Designing an antibody Fv against a thioredoxin-dependent peroxiredoxin

The target is a thioredoxin-dependent peroxiredoxin from the PVC group: MFASSKNSSFPIGSAAPAVTAIDHNGDAIDLGEALSEKLSLVFFYPKAHTPGCTQQACSLRDAFSLLQEKGVQVFGVSSDSPKSQKSFRDKNALPYTLISDKKSVIANAFGKSRWSRHAYLFNQGVLIWKDTHGATASQGEEAIAALKALGLY

The starting antibody, with VH and VL each numbered sequentially: VH: EVQLVQSGAEVKKPGASVKVSCKASGYTFPGFRIHWVRQAPGQGLEWIGGIQPVTGRTKYRRKFQGRVTMTADTSTSTVYMELSSLRSEDTAVYYCTREGLEGGYYYLDYWGQGTLVTVSS VL: DVQVTQSPSSLSASVGDRVTITCRSSQSLLDSNGKNDLSWYLHKPGKAPQLLIYGASRRASGVPDRFSGSGSGTDFTLTISSLQPEDFATYYCLQNVYSLYTFGQGTKVEIK

Modelled complex:
């Protein structure tokens, strides 16, 4: 049974969902634990290998050295298979982890619909910033701006 | 201004439990962890564990696993540390401390005043 | 388990002396972002510990510039360039790589 509980609501101050995931190599990752440890940016894209999602992912790639310098982990999430995520990652030289959410378990836990582009920033497993109108080519710049506005840059 | 105010001194017998509270104030509650650190007489500082008050996630030093429980009440901005099966070597001053963050670095920036727990028969 | 060991365990010094305290970790304290998860604390009897240095070398707000930290990976140093009367205390390094914290055993700095 599909349940779209509170798609528009995952308020600031919410706990990161306790979810597990499969990364682009097919390996299991405890995403809930990973988000609990360090400042983490989770961005969702509708479908790998499309122009908008490629622009978004590459924007974050281009900002990655600065994000990493500021202690930010980066995870990209879509419903694409692990093989497709790895191909997307390799083709665009993405330096961060891509997560295969084929059954939309992660998207549903975040209250995200399949067709929307979201970005979320977690500190110690607590949501401190989100953007439910996520950018494409400017996503990296907007993530940096979020850090500055929060006094975390 | 950030403050961490702890509950008062406790005297306990071996085998009992103690529960120390730590009330936080003076900052926006942005999801920063609270840690507990103790110092026994003549000894150094010893980390016990930490809790994220919003998520309830905890991590404990291995030697305390099974004897320590940390909880939080976000409505009162208070964290608690309970240590069970007390022994004389658990006599110590217990501190709560906040885990701060800047520039990707985590550190313990504000500390409670300390709570003396004395375990004696 | 990550262990951190300080040296020396104690020392005697006079006001104005340069004091150097070392902290050695059994494993590298560089995190995945190339940052050293090592901090230094000062502790006086009857008072709460006080943060001095974080990220191996960054001074906390309000900490005098006579305090400096250096090192990377496994070997770290706290230096007090000119010891003042208020600096007689016990100093601790603290690591938090792998989301578990470990204090060094402490270094007591006593007046000569």
């Amino acid at each position: 049974m599909f349940a779209s509980s509170k798609n528009s609501s995952f308020p600031i101050g919410s706990a990161a969902p306790a979810v597990t995931a499969i990364d682009h190599n097919g390996d299991a990752i405890d995403l809930g634990e990973a988000l609990s440890e360090k400042l983490s940016l989770v961005f969702f894209y509708p479908k790998a290998h499309t122009p908008g999602c490629t622009q978004q992912a590459c924007s974050l790639r281009d900002a990655f050295s600065l994000l990493q310098e500021k202690g930010v982990q980066v995870f990209g999430v879509s419903s694409d298979s692990p093989k497709s995520q790895k191909s997307f990652r390799d083709k665009n030289a993405l330096p961060y982890t891509l997560i295969s959410d084929k059954k939309s378990v992660i998207a549903n836990a975040f209250g995200k619909s399949r067709w929307s582009r979201h970005a979320y920033l977690f500190n110690q497993g607590v949501l401190i910033w989100k953007d439910t109108h996520g950018a494409t080519a400017s996503q990296g710049e907007e993530a940096i701006a979020a850090l500055k506005a929060l006094g975390l840059y | 201004e950030v403050q961490l105010v702890q509950s008062g001194a406790e005297v306990k017998k071996p085998g009992a439990s103690v529960k120390v509270s730590c009330k936080a104030s003076g900052y926006t509650f942005p999801g920063f962890r609270i840690h507990w650190v103790r110092q026994a007489p003549g000894q150094g500082l010893e980390w016990i564990g930490g809790i994220q008050p919003v998520t309830g996630r905890t991590k404990y030093r291995r030697k305390f696993q099974g004897r320590v429980t940390m909880t939080a009440d976000t409505s009162t901005s208070t964290v608690y540390m309970e240590l069970s099966s007390l022994r004389s070597e658990d006599t110590a001053v217990y501190y709560c401390t906040r885990e701060g963050l800047e520039g990707g670095y985590y550190y313990l920036d504000y500390w409670g005043q300390g709570t003396l727990v004395t375990v004696s028969s | 388990d990550v262990q951190v060991t300080q040296s020396p365990s104690s020392l005697s010094a006079s006001v104005g002396d340069r004091v150097t305290i070392t902290c050695r970790s059994s494993q590298s304290l560089l995190d995945s972002n190339g940052k050293n998860d090592l901090s230094w604390y000062l502790h006086k009897p009857g008072k709460a510990p006080q943060l001095l240095i974080y990220g191996a070398s960054r001074r906390a707000s309000g900490v005098p510039d006579r305090f400096s930290g250096s090192g990377s990976g496994t070997d770290f140093t706290l230096t007090i360039s000119s010891l003042q009367p208020e600096d007689f205390a016990t100093y601790y390094c603290l690591q938090n790589v792998y989301s578990l914290y470990t204090f060094g055993q402490g270094t007591k700095v006593e007046i000569k």

All structures and effects on binding here are computed predictions, not measurements.

1. Is VH R33→K/Q52→N predicted to make the binder stickier? VH R33 hydrogen-bonds to target Q124 and the backbone of target S36, while VH Q52 rests against target V126. Result: no, less sticky. The model cannot place this variant reliably, so contacts offer no explanation, and the starting design stays.

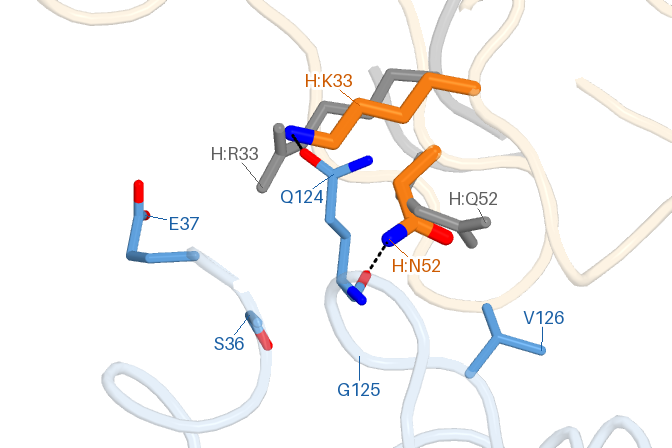
VH R33→K/Q52→N near target S36, E37, Q124 and V126, with old side chains gray, new ones orange and target residues blue. The close-ups each come from a single predicted structure, whose polar contacts are dashed; the discussion ignores those that don't recur across predictions.

2. True or false: VL S32→D, at a serine that grazes target Q68, would cost some predicted binding. Result: true, binding is lost in the model. No dependable pose emerges to show why, and the mutation is dropped.

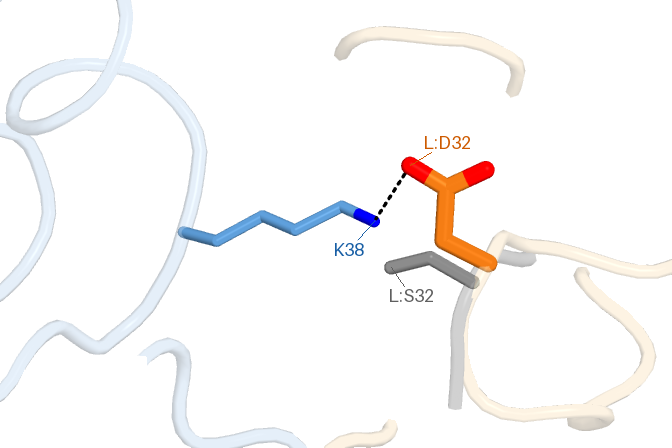
VL S32→D beside target K38.

3. Does VH E99→N reduce predicted affinity? The glutamate hydrogen-bonds to target Q124. Result: no, it raises it, giving the best design so far. The asparagine only brushes Q124, while VL N33 gains a hydrogen bond to the backbone of target G71. Burying a charge is costly, so a neutral amide may suit this spot better.

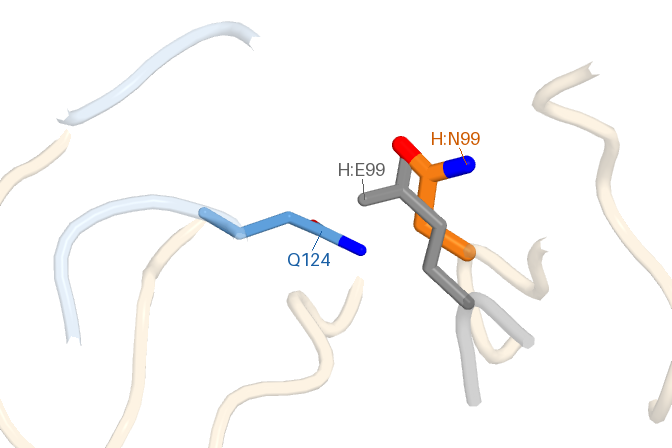
VH E99→N beside target Q124.

4. How would VH Q52→N/N99→E change the modelled interaction? VH Q52 lies against target V126, and VH N99 lightly touches target Q124. Result: it would weaken it greatly, so neither mutation is kept. The pose is too uncertain to read. The pair undoes step 3, and the shorter amide at VH 52 may add to the damage.

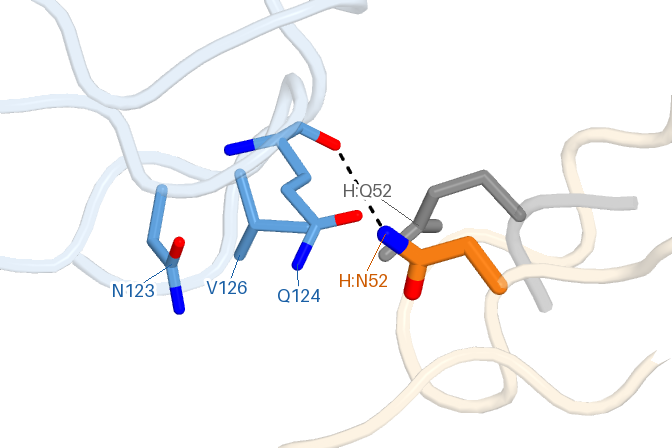
VH Q52→N near target N123, Q124 and V126.

5. Would VH G103→D help or hurt predicted binding? This CDR-H3 glycine makes only faint contact with target E69 and K70. Result: help, and it is carried forward. The aspartate forms a salt bridge with K70, and pairing those opposite charges probably explains the gain.

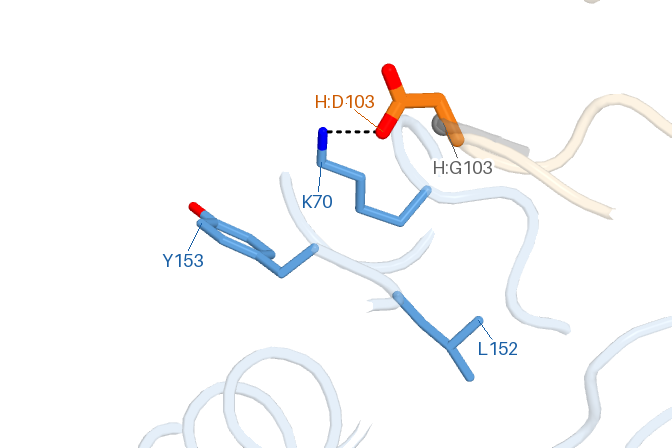
VH G103→D near target K70, L152 and Y153.

6. What is the expected effect of VH R33→H/L101→T? VH R33 bonds to target S36 and Q124, and VH L101 sits against target L152. Result: it is expected to diminish binding, so both are dropped. The histidine holds Q124 but loses S36, while the threonine leaves L152 and merely skims target N123 and Q124. Shorter reach or lost hydrophobic contact could be responsible.

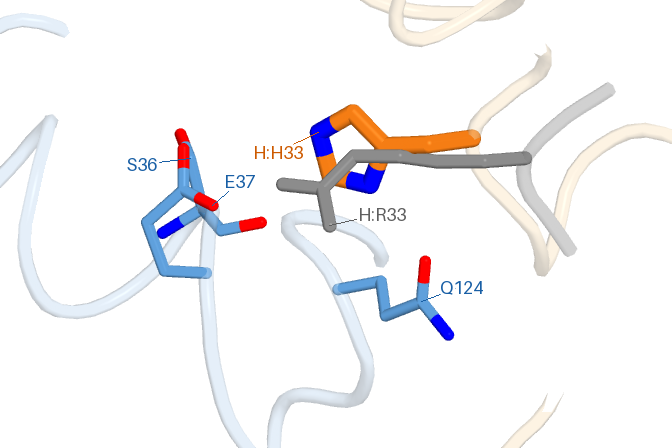
VH R33→H near target S36, E37 and Q124.

7. Does VH F32→L/R33→K make the binder stickier in the model? VH F32 grazes target Q124, and VH R33 bonds to target S36 and Q124. Result: yes, stickier, and both join the best design so far. The lysine keeps those bonds and adds a salt bridge with target E37, while the leucine makes little contact. Among other changes, VH Q52 gains a hydrogen bond to the Q124 backbone. The new charge pair plausibly helps, but the credit cannot be divided.

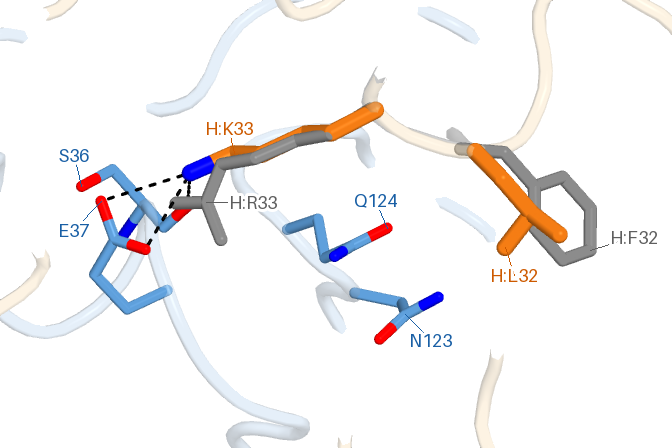
VH F32→L/R33→K near target S36, E37, N123 and Q124.

8. True or false: VH R57→W/D103→E would cost some predicted binding. VH R57 pairs with target E33 and touches target S36, and VH D103 pairs with target K70. Result: false; predicted binding is about the same, and neither is adopted. The glutamate preserves the K70 salt bridge, and the tryptophan lies on S36 without bridging to E33. Either acid appears workable at VH 103.

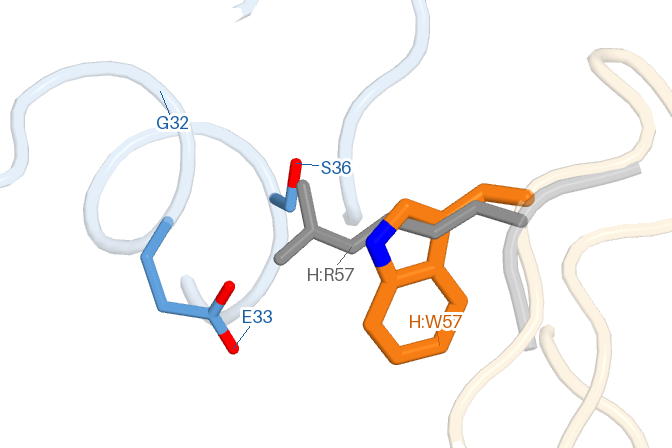
VH R57→W near target G32, E33 and S36.

9. Does VH P30→L/E102→L reduce computed affinity? Neither original residue touches the target consistently. Result: no, it raises it, and both are kept. VH L102 settles against target L152, VH L30 brushes target G13, and the VH G31 backbone gains a hydrogen bond to target N123. Covering the nonpolar L152 is a likely benefit, though neither mutation is tested alone.

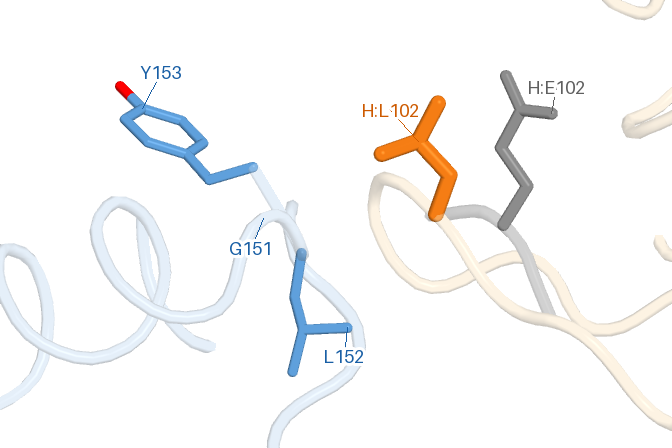
VH E102→L near target G151, L152 and Y153.

10. How would VH L102→I/G104→S change the predicted interaction? VH L102 contacts target L152, and VH G104 bonds backbone to backbone with target K70. Result: it would weaken it, and the pair is discarded. The serine still bonds to the K70 backbone, but the isoleucine has no stable contact, and VH D103 loses a backbone bond to L152. Branching near the backbone or replacing a flexible glycine may reshape the loop.

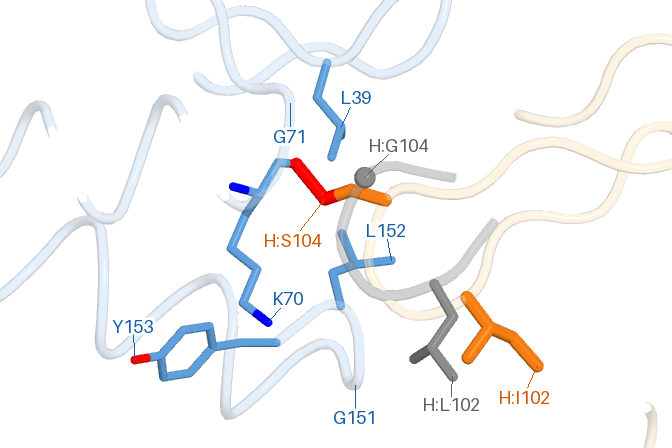
VH L102→I/G104→S near target L39, K70, G71 and L152.

11. Would VH Y106→N help or hurt the modelled interaction? The tyrosine lies against target K38 and Q124 and hydrogen-bonds to target N123 and the backbone of target L39. Result: hurt, so the tyrosine stays. The asparagine trades all of this for a hydrogen bond to the backbone of target E37. It probably lacks both the ring's surface and the hydroxyl's reach.

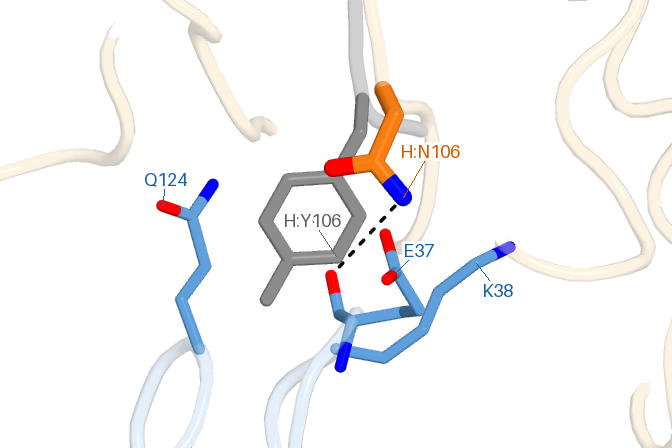
VH Y106→N near target E37, K38 and Q124, with the old binder laid onto the new pose.

12. In short, what should we expect from VH G104→H? The glycine shares a backbone hydrogen bond with target K70. Result: it is expected to diminish binding, and the glycine remains. The histidine leans on K70 without that bond, VH D103 loses its K70 salt bridge, and VH L102 and D103 both lose contacts with target L152. Bulk here seems to dislodge the neighbours.

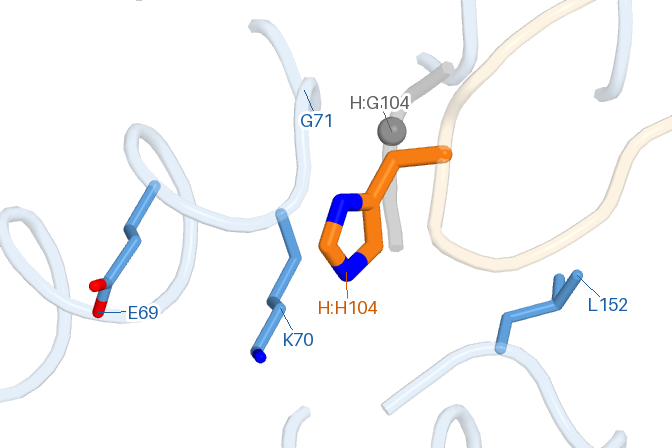
VH G104→H near target E69, K70, G71 and L152.

13. Is VH R57→Y/Y106→I predicted to make the binder stickier? VH R57 touches target G32 and pairs with target E33, while VH Y106 engages target K38, L39, N123 and Q124. Result: no, less sticky, so both are set aside. VH Y57 hydrogen-bonds to E33 in place of the salt bridge. VH I106 rests on target E37 and K38 but cannot make tyrosine's hydrogen bonds, a plausible cause given step 11.

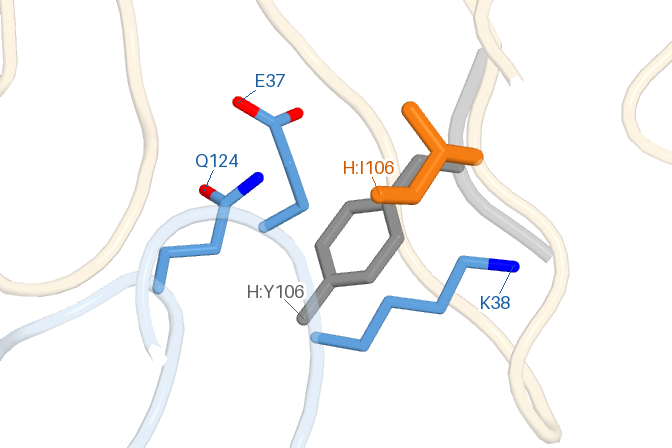
VH Y106→I near target E37, K38 and Q124, with the old binder laid onto the new pose.

14. True or false: VH V54→W/R57→I would cost some computed binding. VH V54 contacts target A15 and V126, and VH R57 contacts target G32 and E33. Result: true, binding is predicted to fall, and neither is kept. The tryptophan retains V126 but loses A15, which the isoleucine only grazes. VH L102 also leaves target L152. Since step 8 tolerates losing the arginine, bulk at VH 54 is a reasonable suspect, though unproven.

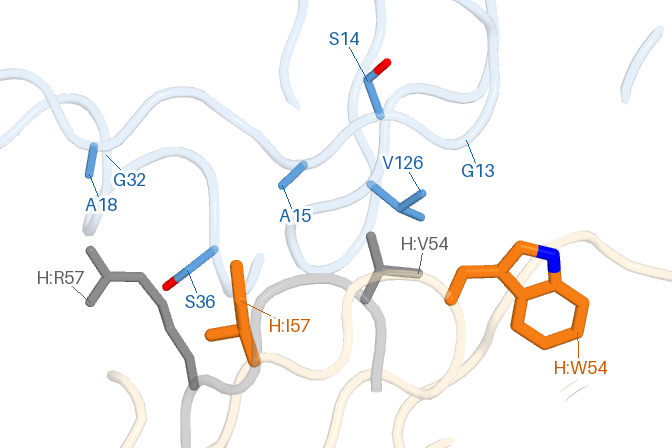
VH V54→W/R57→I near target A15, G32, S36 and V126.

15. Does VH N99→T reduce predicted affinity? In the best design so far, the asparagine hydrogen-bonds to target Q124. Result: yes, it reduces it, so the asparagine stays. The threonine hardly reaches Q124, and VH V54 and T55 lose some packing. Neutrality alone seems insufficient here, and the amide's shape probably matters too.

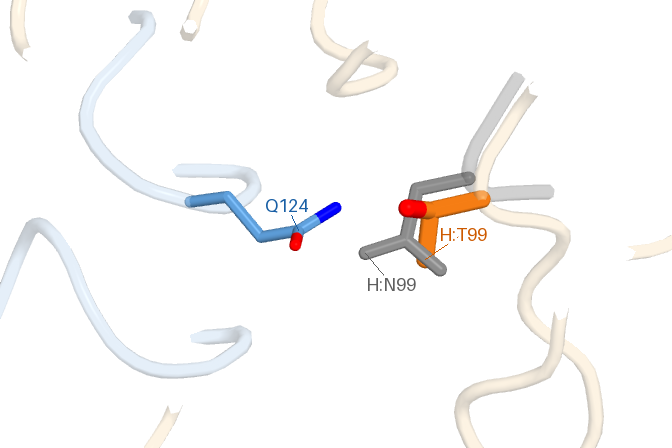
VH N99→T beside target Q124.

16. How would VL N33→Q/S99→N change the modelled interaction? VL N33 sits against target Q68 and G71, and VL S99 skims target E37. Result: it likely wouldn't change it, and neither is adopted. The glutamine adds a hydrogen bond to the backbone of target V72, and the asparagine rests on E37. Losses elsewhere, including VL K35's contact with target K70, may offset these gains.

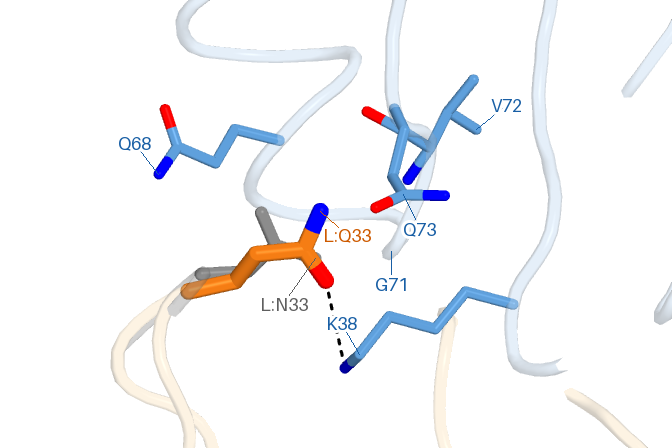
VL N33→Q near target Q68, G71 and V72.

The best design overall comes from step 9. It carries VH P30→L/F32→L/R33→K/E99→N/E102→L/G103→D and is predicted to bind far better than the start, with a confidently modelled interface.

Its sequence: VH: EVQLVQSGAEVKKPGASVKVSCKASGYTFLGLKIHWVRQAPGQGLEWIGGIQPVTGRTKYRRKFQGRVTMTADTSTSTVYMELSSLRSEDTAVYYCTRNGLLDGYYYLDYWGQGTLVTVSS VL: DVQVTQSPSSLSASVGDRVTITCRSSQSLLDSNGKNDLSWYLHKPGKAPQLLIYGASRRASGVPDRFSGSGSGTDFTLTISSLQPEDFATYYCLQNVYSLYTFGQGTKVEIK

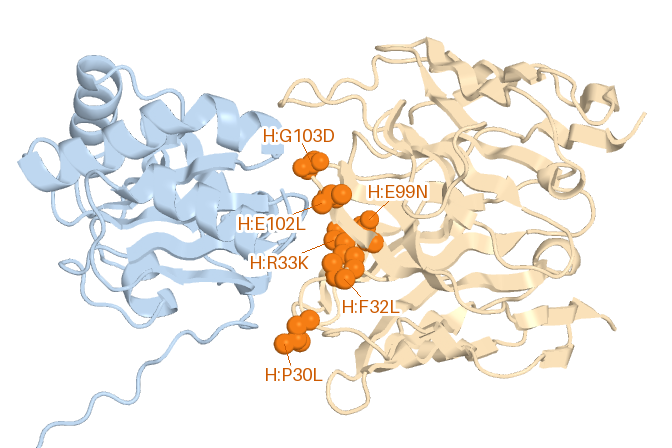
The final complex, with the target pale blue, the binder pale orange and side chains that differ from the start as orange spheres.

What does this target want from a binder? The predictions favor an interface carried largely by CDR-H3. That means asparagine at VH 99 facing target Q124, leucines at VH 101 and 102 covering target L152, and an acid at VH 103 pairing with target K70. They also favor glycine at VH 104 for a close backbone approach, and tyrosine at VH 106 for both packing and hydrogen bonds.

Around that loop, the favored design pairs lysine at VH 33 with target E37, sets glutamine at VH 52 against target Q124 and V126, and fits a compact valine at VH 54 against target A15 and V126. These preferences are less certain because they come from paired mutations, as do those for the leucines. VL D31, N33 and K35 add contacts with target K38 and the stretch from Q68 to G71.

The predictions argue against glutamate or threonine at VH 99, bulk at VH 104, smaller replacements for VH Y106 and aspartate at VL 32. They also suggest judging each new contact by what it costs the rest of the interface.